# Fitting a helical minibinder to a ChrR cupin-like domain

The site on this target, a ChrR Cupin-like domain-containing protein from Gammaproteobacteria, posed a problem of mixed chemistry. Its strands and a short helix displayed aromatic and aliphatic side chains among charged ones. Covering nonpolar surface generally favors association, whereas stripping water from a charge is costly unless a partner replaces it.

Target sequence: MKFEVIEQALAQWQAVPSERDISLTVFKDSLDSATRTGIRTRLVRFHPGGGTREIYTHDYHEEVYLIEGDQTEVAAPGRAAKTYGPGDYFFRAANTEHGPFHSERGCLLFEVHYY

Starting binder, 71 residues long: NEEIQQLVQQIRESLQEIVESMEERVERNRNEPGFDREAARAALIAQNRRLRNIIRQLHAAVEAQEAAEQQ

Structure prediction before any mutation:
Amino acid sequence: MKFEVIEQALAQWQAVPSERDISLTVFKDSLDSATRTGIRTRLVRFHPGGGTREIYTHDYHEEVYLIEGDQTEVAAPGRAAKTYGPGDYFFRAANTEHGPFHSERGCLLFEVHYY
Amino acid sequence: NEEIQQLVQQIRESLQEIVESMEERVERNRNEPGFDREAARAALIAQNRRLRNIIRQLHAAVEAQEAAEQQ
């Protein structure tokens, strides 16, 4: 149940076909890599068993608030696995490797991106 | 169910407030020397905690309705 009611309450979700069982809804996206300006705000839903496929890096900063559920960053060379829970807030500076992420129970994240 | 619909509307409003706060914070952080980033982050965390509380109320209301309908 838990996340389906939230999904019905929000705007239309768009699947992220490059990832496993992840959907998102974008509130604003004026991010412009050429000028290094703008902002992106979005809500991200990992359905149960969902996750990202690769270790990523990007040239913008990211702030994340985990609203519901949990999310595990899988271990990688030089980095132990880490699990985040509801209410956790974290900042990822630009050009920091992160992921892959997995969520067995599903989770709901709020993200903001900026330069 | 009217209670559930009202809680859903409160979630939408809380999300909109958080989005606006995050956008304003990013702009002020970029444009204002001396902007207190830690106080702004704490305020955002408090806003997100309130959202979580509304979500918990919604889950409880749905569970209560389901239990009542089974009797």
């Amino acid at each position: 149940m838990k996340f389906e009611v939230i999904e019905q309450a929000l705007a239309q979700w768009q699947a992220v076909p490059s990832e496993r069982d992840i959907s998102l809804t974008v509130f604003k996206d004026s991010l412009d890599s050429a000028t290094r300006t703008g902002i992106r705000t979005r809500l991200v839903r990992f359905h149960p068993g969902g996750g990202t496929r690769e270790i990523y890096t990007h040239d913008y900063h990211e702030e994340v608030y985990l609203i519901e559920g949990d999310q595990t960053e899988v271990a990688a060379p030089g980095r132990a696995a880490k699990t985040y829970g509801p209410g956790d807030y974290f900042f990822r500076a630009a050009n920091t490797e992160h992921g892959p992420f997995h969520s067995e129970r599903g989770c709901l994240l709020f993200e903001v991106h900026y330069y | 169910n009217e209670e559930i619909q009202q809680l859903v509307q409160q979630i939408r409003e809380s999300l909109q407030e958080i989005v606006e706060s995050m956008e304003e914070r990013v702009e002020r952080n970029r444009n204002e020397p001396g902007f207190d980033r830690e106080a702004a982050r704490a305020a955002l965390i408090a806003q997100n905690r309130r959202l979580r509380n509304i979500i918990r109320q919604l889950h409880a209301a749905v569970e209560a309705q389901e239990a009542a309908e089974q009797q």

All structures here were predicted, and every binding outcome was inferred from them rather than measured. Each mutant was built on the best design so far, called the reference, and compared with it.

## Around the target's tyrosines

Once R49K was in the binder's second helix, predicted affinity was about unchanged. Arg49 had hydrogen-bonded to target Tyr65 through its backbone, and lysine did the same. A main-chain bond needs no particular side chain, which may explain the tolerance. The starting design remained the reference.

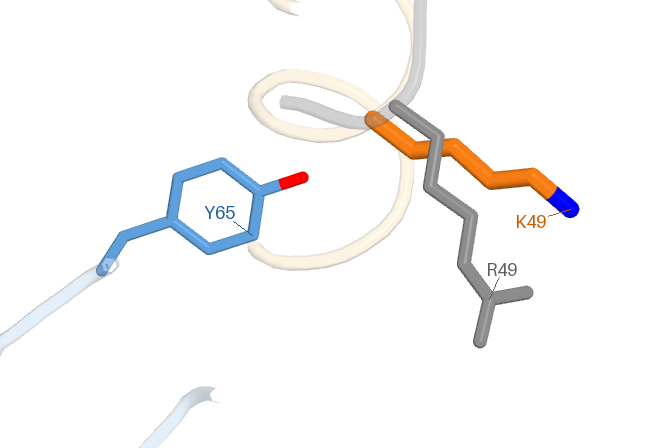
R49K beside target Tyr65, with the old side chain gray, the new one orange and the target residue blue. Dashes in these pictures mark polar contacts in a single prediction; the text goes by what most predictions agree on, which may be fewer bonds.

Relative to the reference, N29M in the first helix strengthened the modelled association. Asn29 had made no steady contact, whereas methionine lay against target Tyr114. Binder His59 also gained contact with target Ile6. A longer, nonpolar side chain probably reached a ring that the short amide could not use. This mutant became the reference.

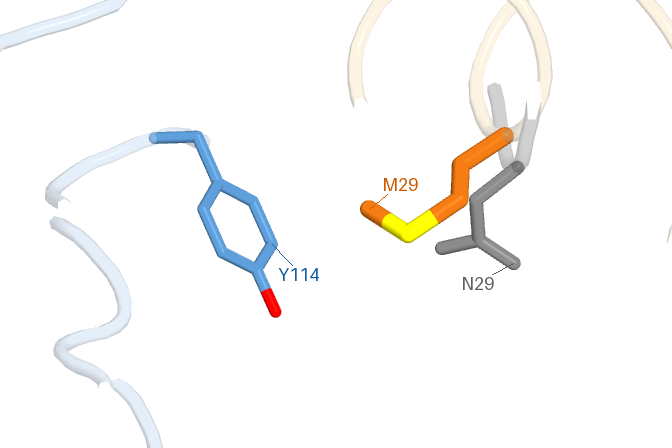
N29M with target Tyr114.

The R41Y mutant's computed affinity sank far below the reference. In the second helix, Arg41 had rested on target Tyr89, and tyrosine touched both that ring and target Glu63. Binder Met22 and Leu44 gained contacts, but Leu15 lost target Phe27 and Arg49 lost its backbone bond. Accommodating the rigid ring may have shifted the helices, so extra contacts need not mean a better fit.

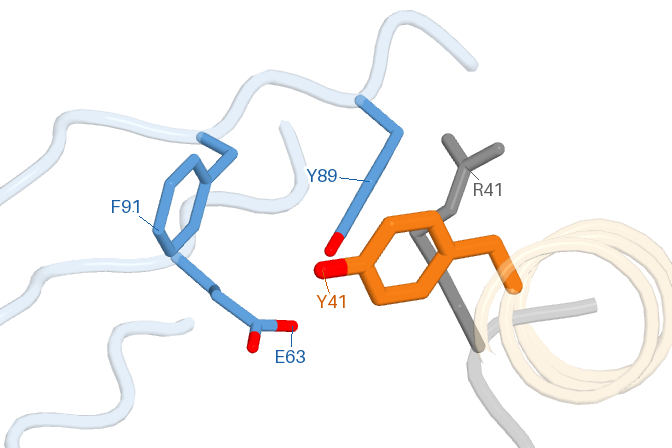
R41Y with target Glu63, Tyr89 and Phe91.

Swapping in I45H left a weaker predicted binder. Ile45, a turn further along, had also covered target Tyr89, while histidine only grazed target Gly87. The binder again lost the Leu15 contact with target Phe27 and the Arg49 bond. The polar imidazole seemed a poor substitute for a branched hydrocarbon, and Ile45 stayed.

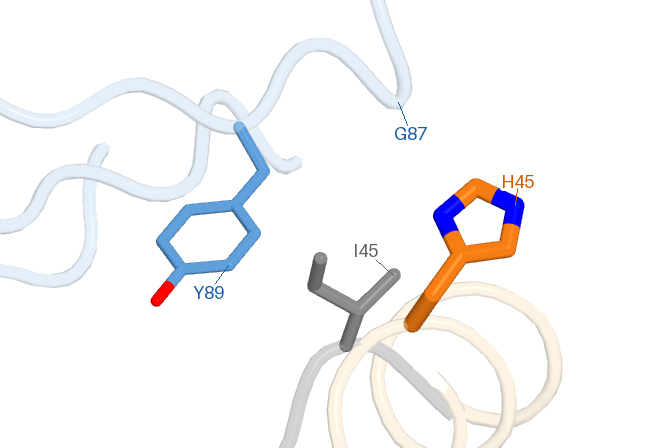
I45H with target Gly87 and Tyr89.

With N48D in place, the binder was predicted to underperform the reference by a wide margin. Asn48 in the second helix had met target Tyr65 through packing and a backbone hydrogen bond. The mutant could not be placed reliably, leaving no new contacts to interpret. Aspartate is nearly the same size, so the cost of burying its charge was a plausible cause.

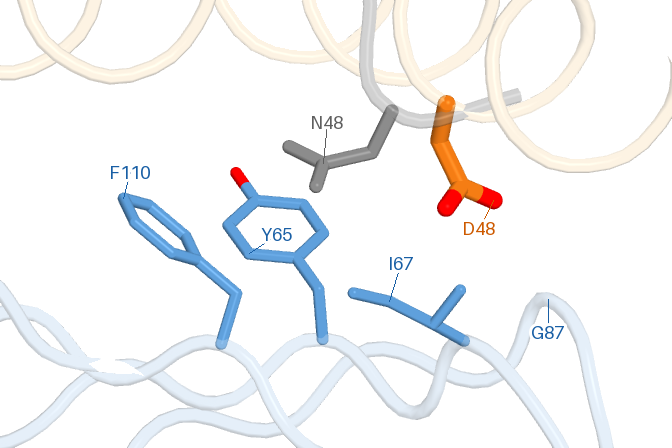
N48D with target Tyr65, Ile67 and Phe110.

## The flanks of the site

Once E23W was in the first helix, expected affinity was much lower. Glu23 had formed a salt bridge with target Lys28 and leaned on target Ile39. The tryptophan mutant gave no trustworthy arrangement of the complex, so the lost charge pair and the added bulk both remained possible explanations.

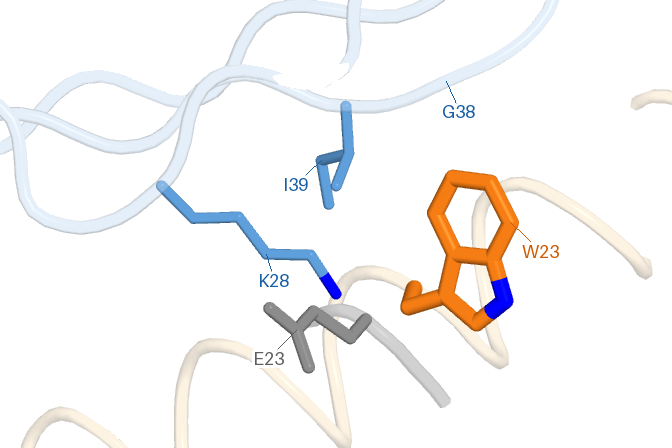
E23W with target Lys28 and Ile39.

Relative to the reference, H59R made little difference to the computed association. Late in the second helix, His59 had touched target Met1, Lys2 and Ile6 and hydrogen-bonded to target Glu68. Arginine formed a salt bridge with that glutamate but packed only against Met1. The gain and the losses may have cancelled, and histidine was retained.

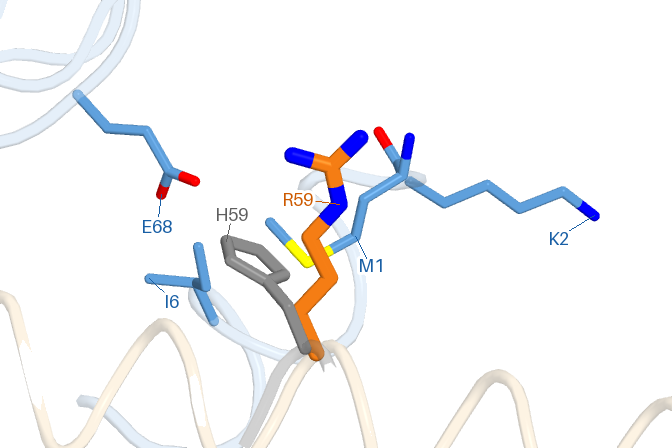
H59R with target Met1, Lys2, Ile6 and Glu68.

The M29I mutant's predicted affinity fell below the reference. Isoleucine scarcely reached target Tyr114, where methionine had packed, and binder His59 lost target Ile6. Taken with the original asparagine, this suggested that position 29 needed reach as well as hydrophobicity. The reference still carried N29M alone.

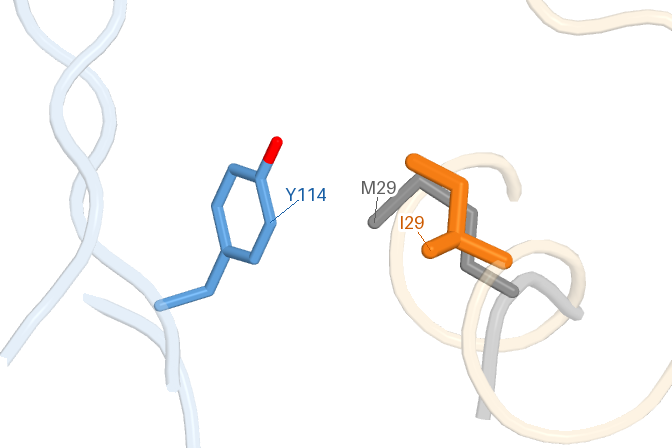
M29I with target Tyr114.

## The target's N-terminal helix

Swapping in V8Y produced a stronger predicted binder. Early in the first helix, Val8 had touched only target Ala9. Tyrosine kept that contact and added packing and a hydrogen bond with target Gln8. Binder Ile11 gained target Ile6, although binder Glu66 lost a salt bridge to target Lys2. A large ring with a polar tip apparently suited this partly polar patch, and V8Y joined N29M in the reference.

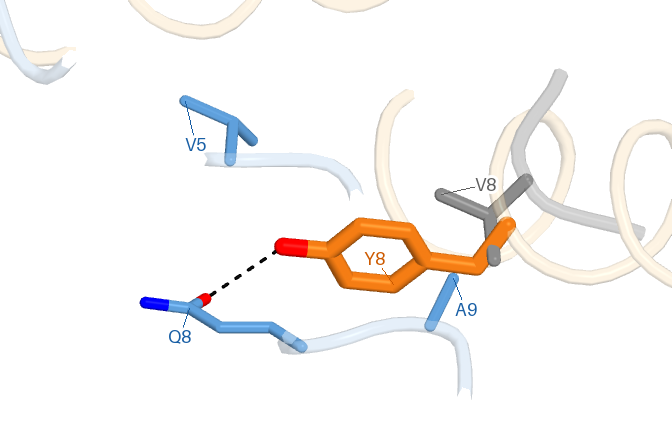
V8Y with target Val5, Gln8 and Ala9.

With I55H in place, the binder was expected to underperform the new reference. Ile55 in the second helix had sat against target Ile6, whereas histidine met target Ile67, Glu68 and Leu108. Meanwhile, binder Tyr8 lost target Gln8 and binder Ile11 lost target Ile6. The aliphatic side chain had probably helped seat the target's short helix against the binder.

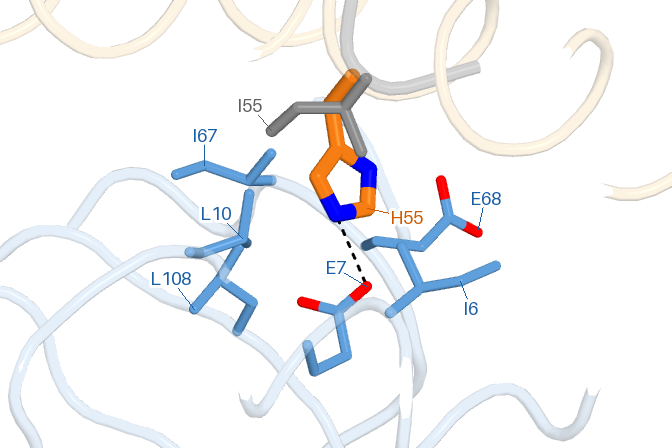
I55H with target Ile6, Ile67, Glu68 and Leu108.

Once R12L was in the first helix, modelled affinity was lower. Arg12 had hydrogen-bonded to the backbone of target Ala9, which a leucine side chain cannot do, and leucine merely brushed target Leu10. The same binder Tyr8 and Ile11 contacts disappeared as with I55H, suggesting that these neighboring interactions supported one another. Neither mutation was kept.

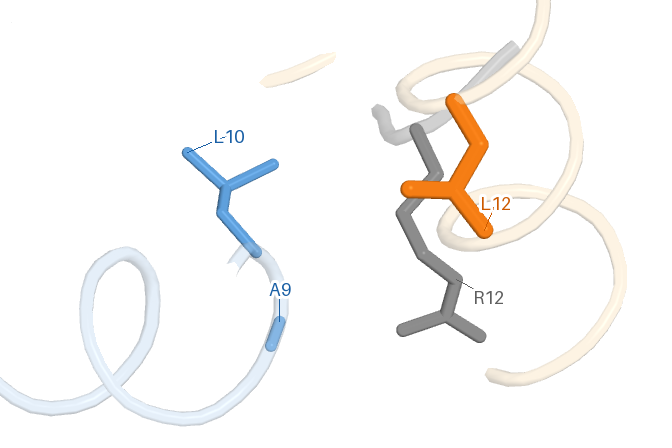
R12L with target Ala9 and Leu10.

## The strands around target Glu63 and Phe110

Relative to the reference, R41W greatly weakened the predicted association. In this reference, Arg41 had formed a salt bridge with target Glu63, besides packing against and hydrogen-bonding to target Tyr89. Tryptophan preserved only the packing, and binder His59 lost its bond to target Glu68. As with tyrosine, a bulky ring seemed unable to replace a flexible, polar chain.

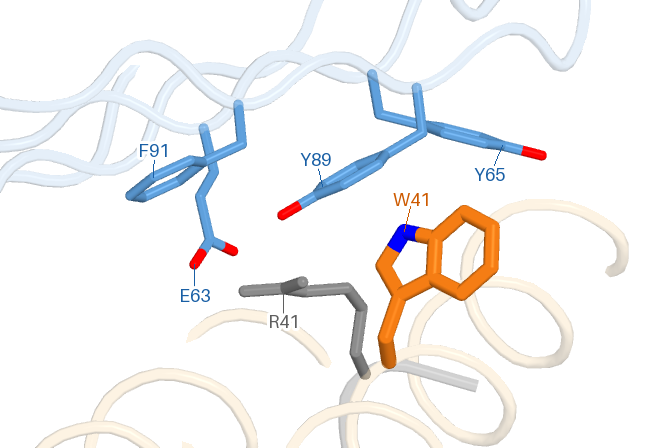
R41W with target Glu63, Tyr65, Tyr89 and Phe91.

The R25K mutant's computed affinity dropped far below the reference. Arg25 in the first helix had paired with target Glu63, and the lysine mutant yielded no dependable binding geometry. Because the positive charge was preserved, arginine's greater reach or its flat array of hydrogen-bond donors may have been what mattered.

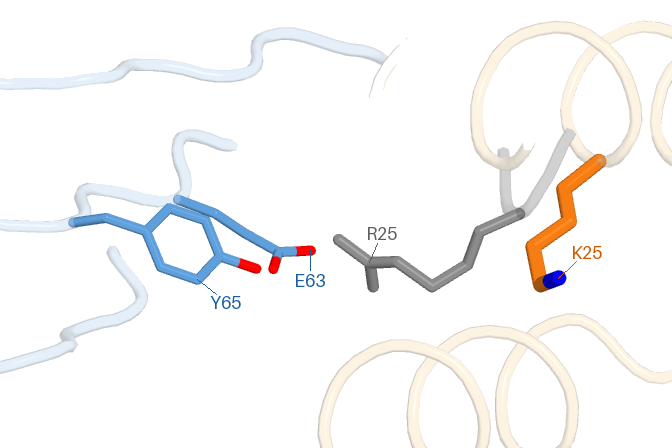
R25K with target Glu63 and Tyr65.

Swapping in L44F made the design a stronger binder in the predictions. Leu44 in the second helix had lacked a steady partner, but phenylalanine nestled against target Tyr65, Tyr89, Phe110 and Val112. Its ring probably filled space over this largely aromatic cluster that leucine had left open. L44F was carried forward with V8Y and N29M.

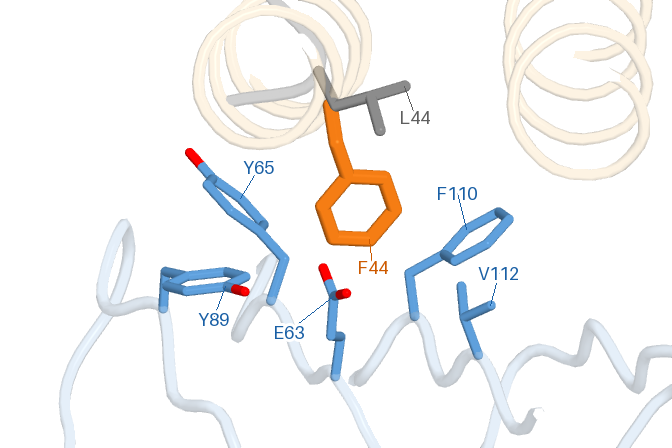
L44F with target Tyr65, Tyr89, Phe110 and Val112.

With I18R in place, the modelled binder fell short of the reference. Ile18 in the first helix had contacted target Phe110, and so did arginine, so the contacts alone did not explain the result. Bringing a charge onto a nonpolar surface may have carried a desolvation cost.

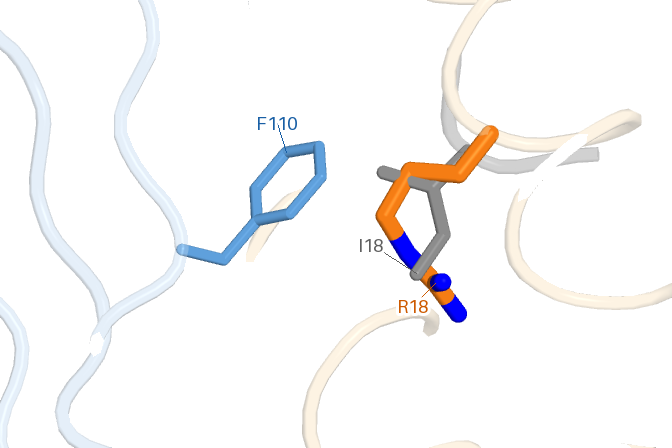
I18R with target Phe110.

Once R41E was in the sequence, predicted affinity stayed about level. Like arginine, glutamate lay against target Tyr89, but it put a negative charge near target Glu63. Binder Arg37 now formed a salt bridge with Glu63 and engaged target Phe91 and Tyr114, possibly offsetting the repulsion. Position 41 therefore did not seem to require a positive charge in this background, though Arg41 was retained.

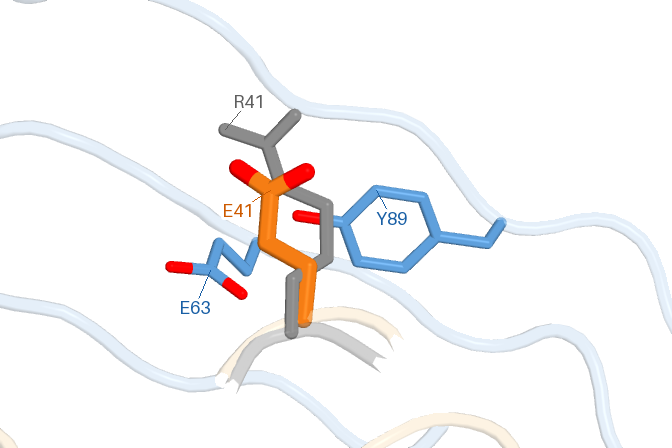
R41E with target Glu63 and Tyr89.

Relative to the reference, M22Y weakened the computed association. Met22 in the first helix had rested on target Val112. Tyrosine kept that contact, reached target Tyr114 and hydrogen-bonded to target Glu63, but binder Arg25 lost its salt bridge to that same glutamate. The new bond probably displaced a more valuable interaction, consistent with R25K.

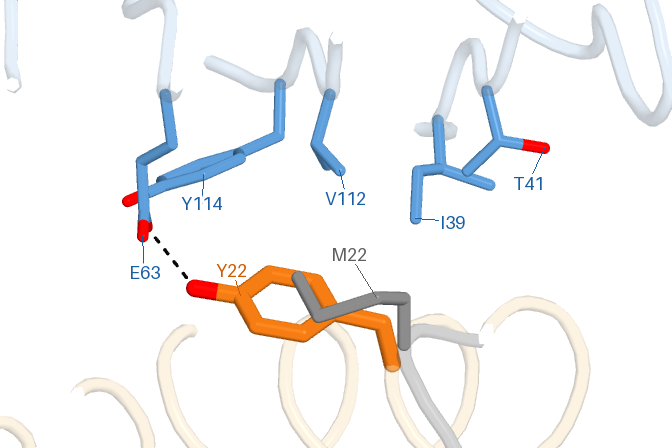
M22Y with target Glu63, Val112 and Tyr114.

## The whole interface

The best design combined V8Y, N29M and L44F, and its predicted binding was far better than that of the start.

Final sequence: NEEIQQLYQQIRESLQEIVESMEERVERMRNEPGFDREAARAAFIAQNRRLRNIIRQLHAAVEAQEAAEQQ

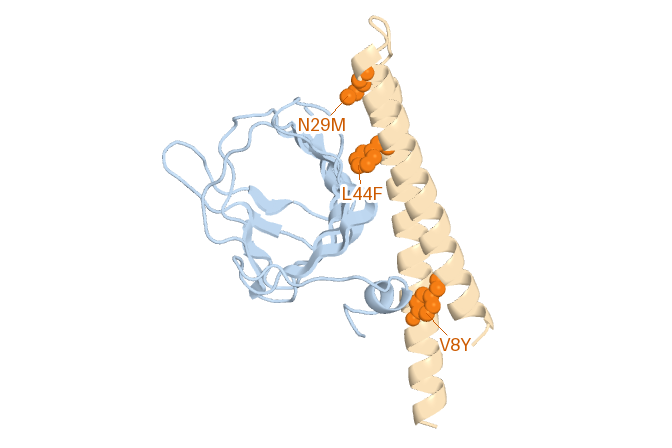
The final complex, with the target pale blue, the binder pale orange and the side chains changed by V8Y, N29M and L44F as orange spheres.

The predictions favored nonpolar side chains large enough to reach the target's strands: binder Phe44 in the aromatic cluster and Met29 on target Tyr114, supported by binder Ile18, Met22 and Ile45. At the target's short helix, they favored a hydrogen-bonding ring at binder position 8, a long donor at 12 and an aliphatic side chain at 55. Among the binder's other polar residues, they preferred Arg25 opposite target Glu63, Glu23 opposite target Lys28, and a neutral amide at 48.

The models argued against bulky rings at binder positions 22, 23 and 41, histidine at 45 or 55, arginine at 18, aspartate at 48 and even lysine at 25. They tolerated lysine at 49, arginine at 59 and glutamate at 41. Overall, they rewarded extending side chains that had made little contact, while leaving the central charge pair and established packing in place.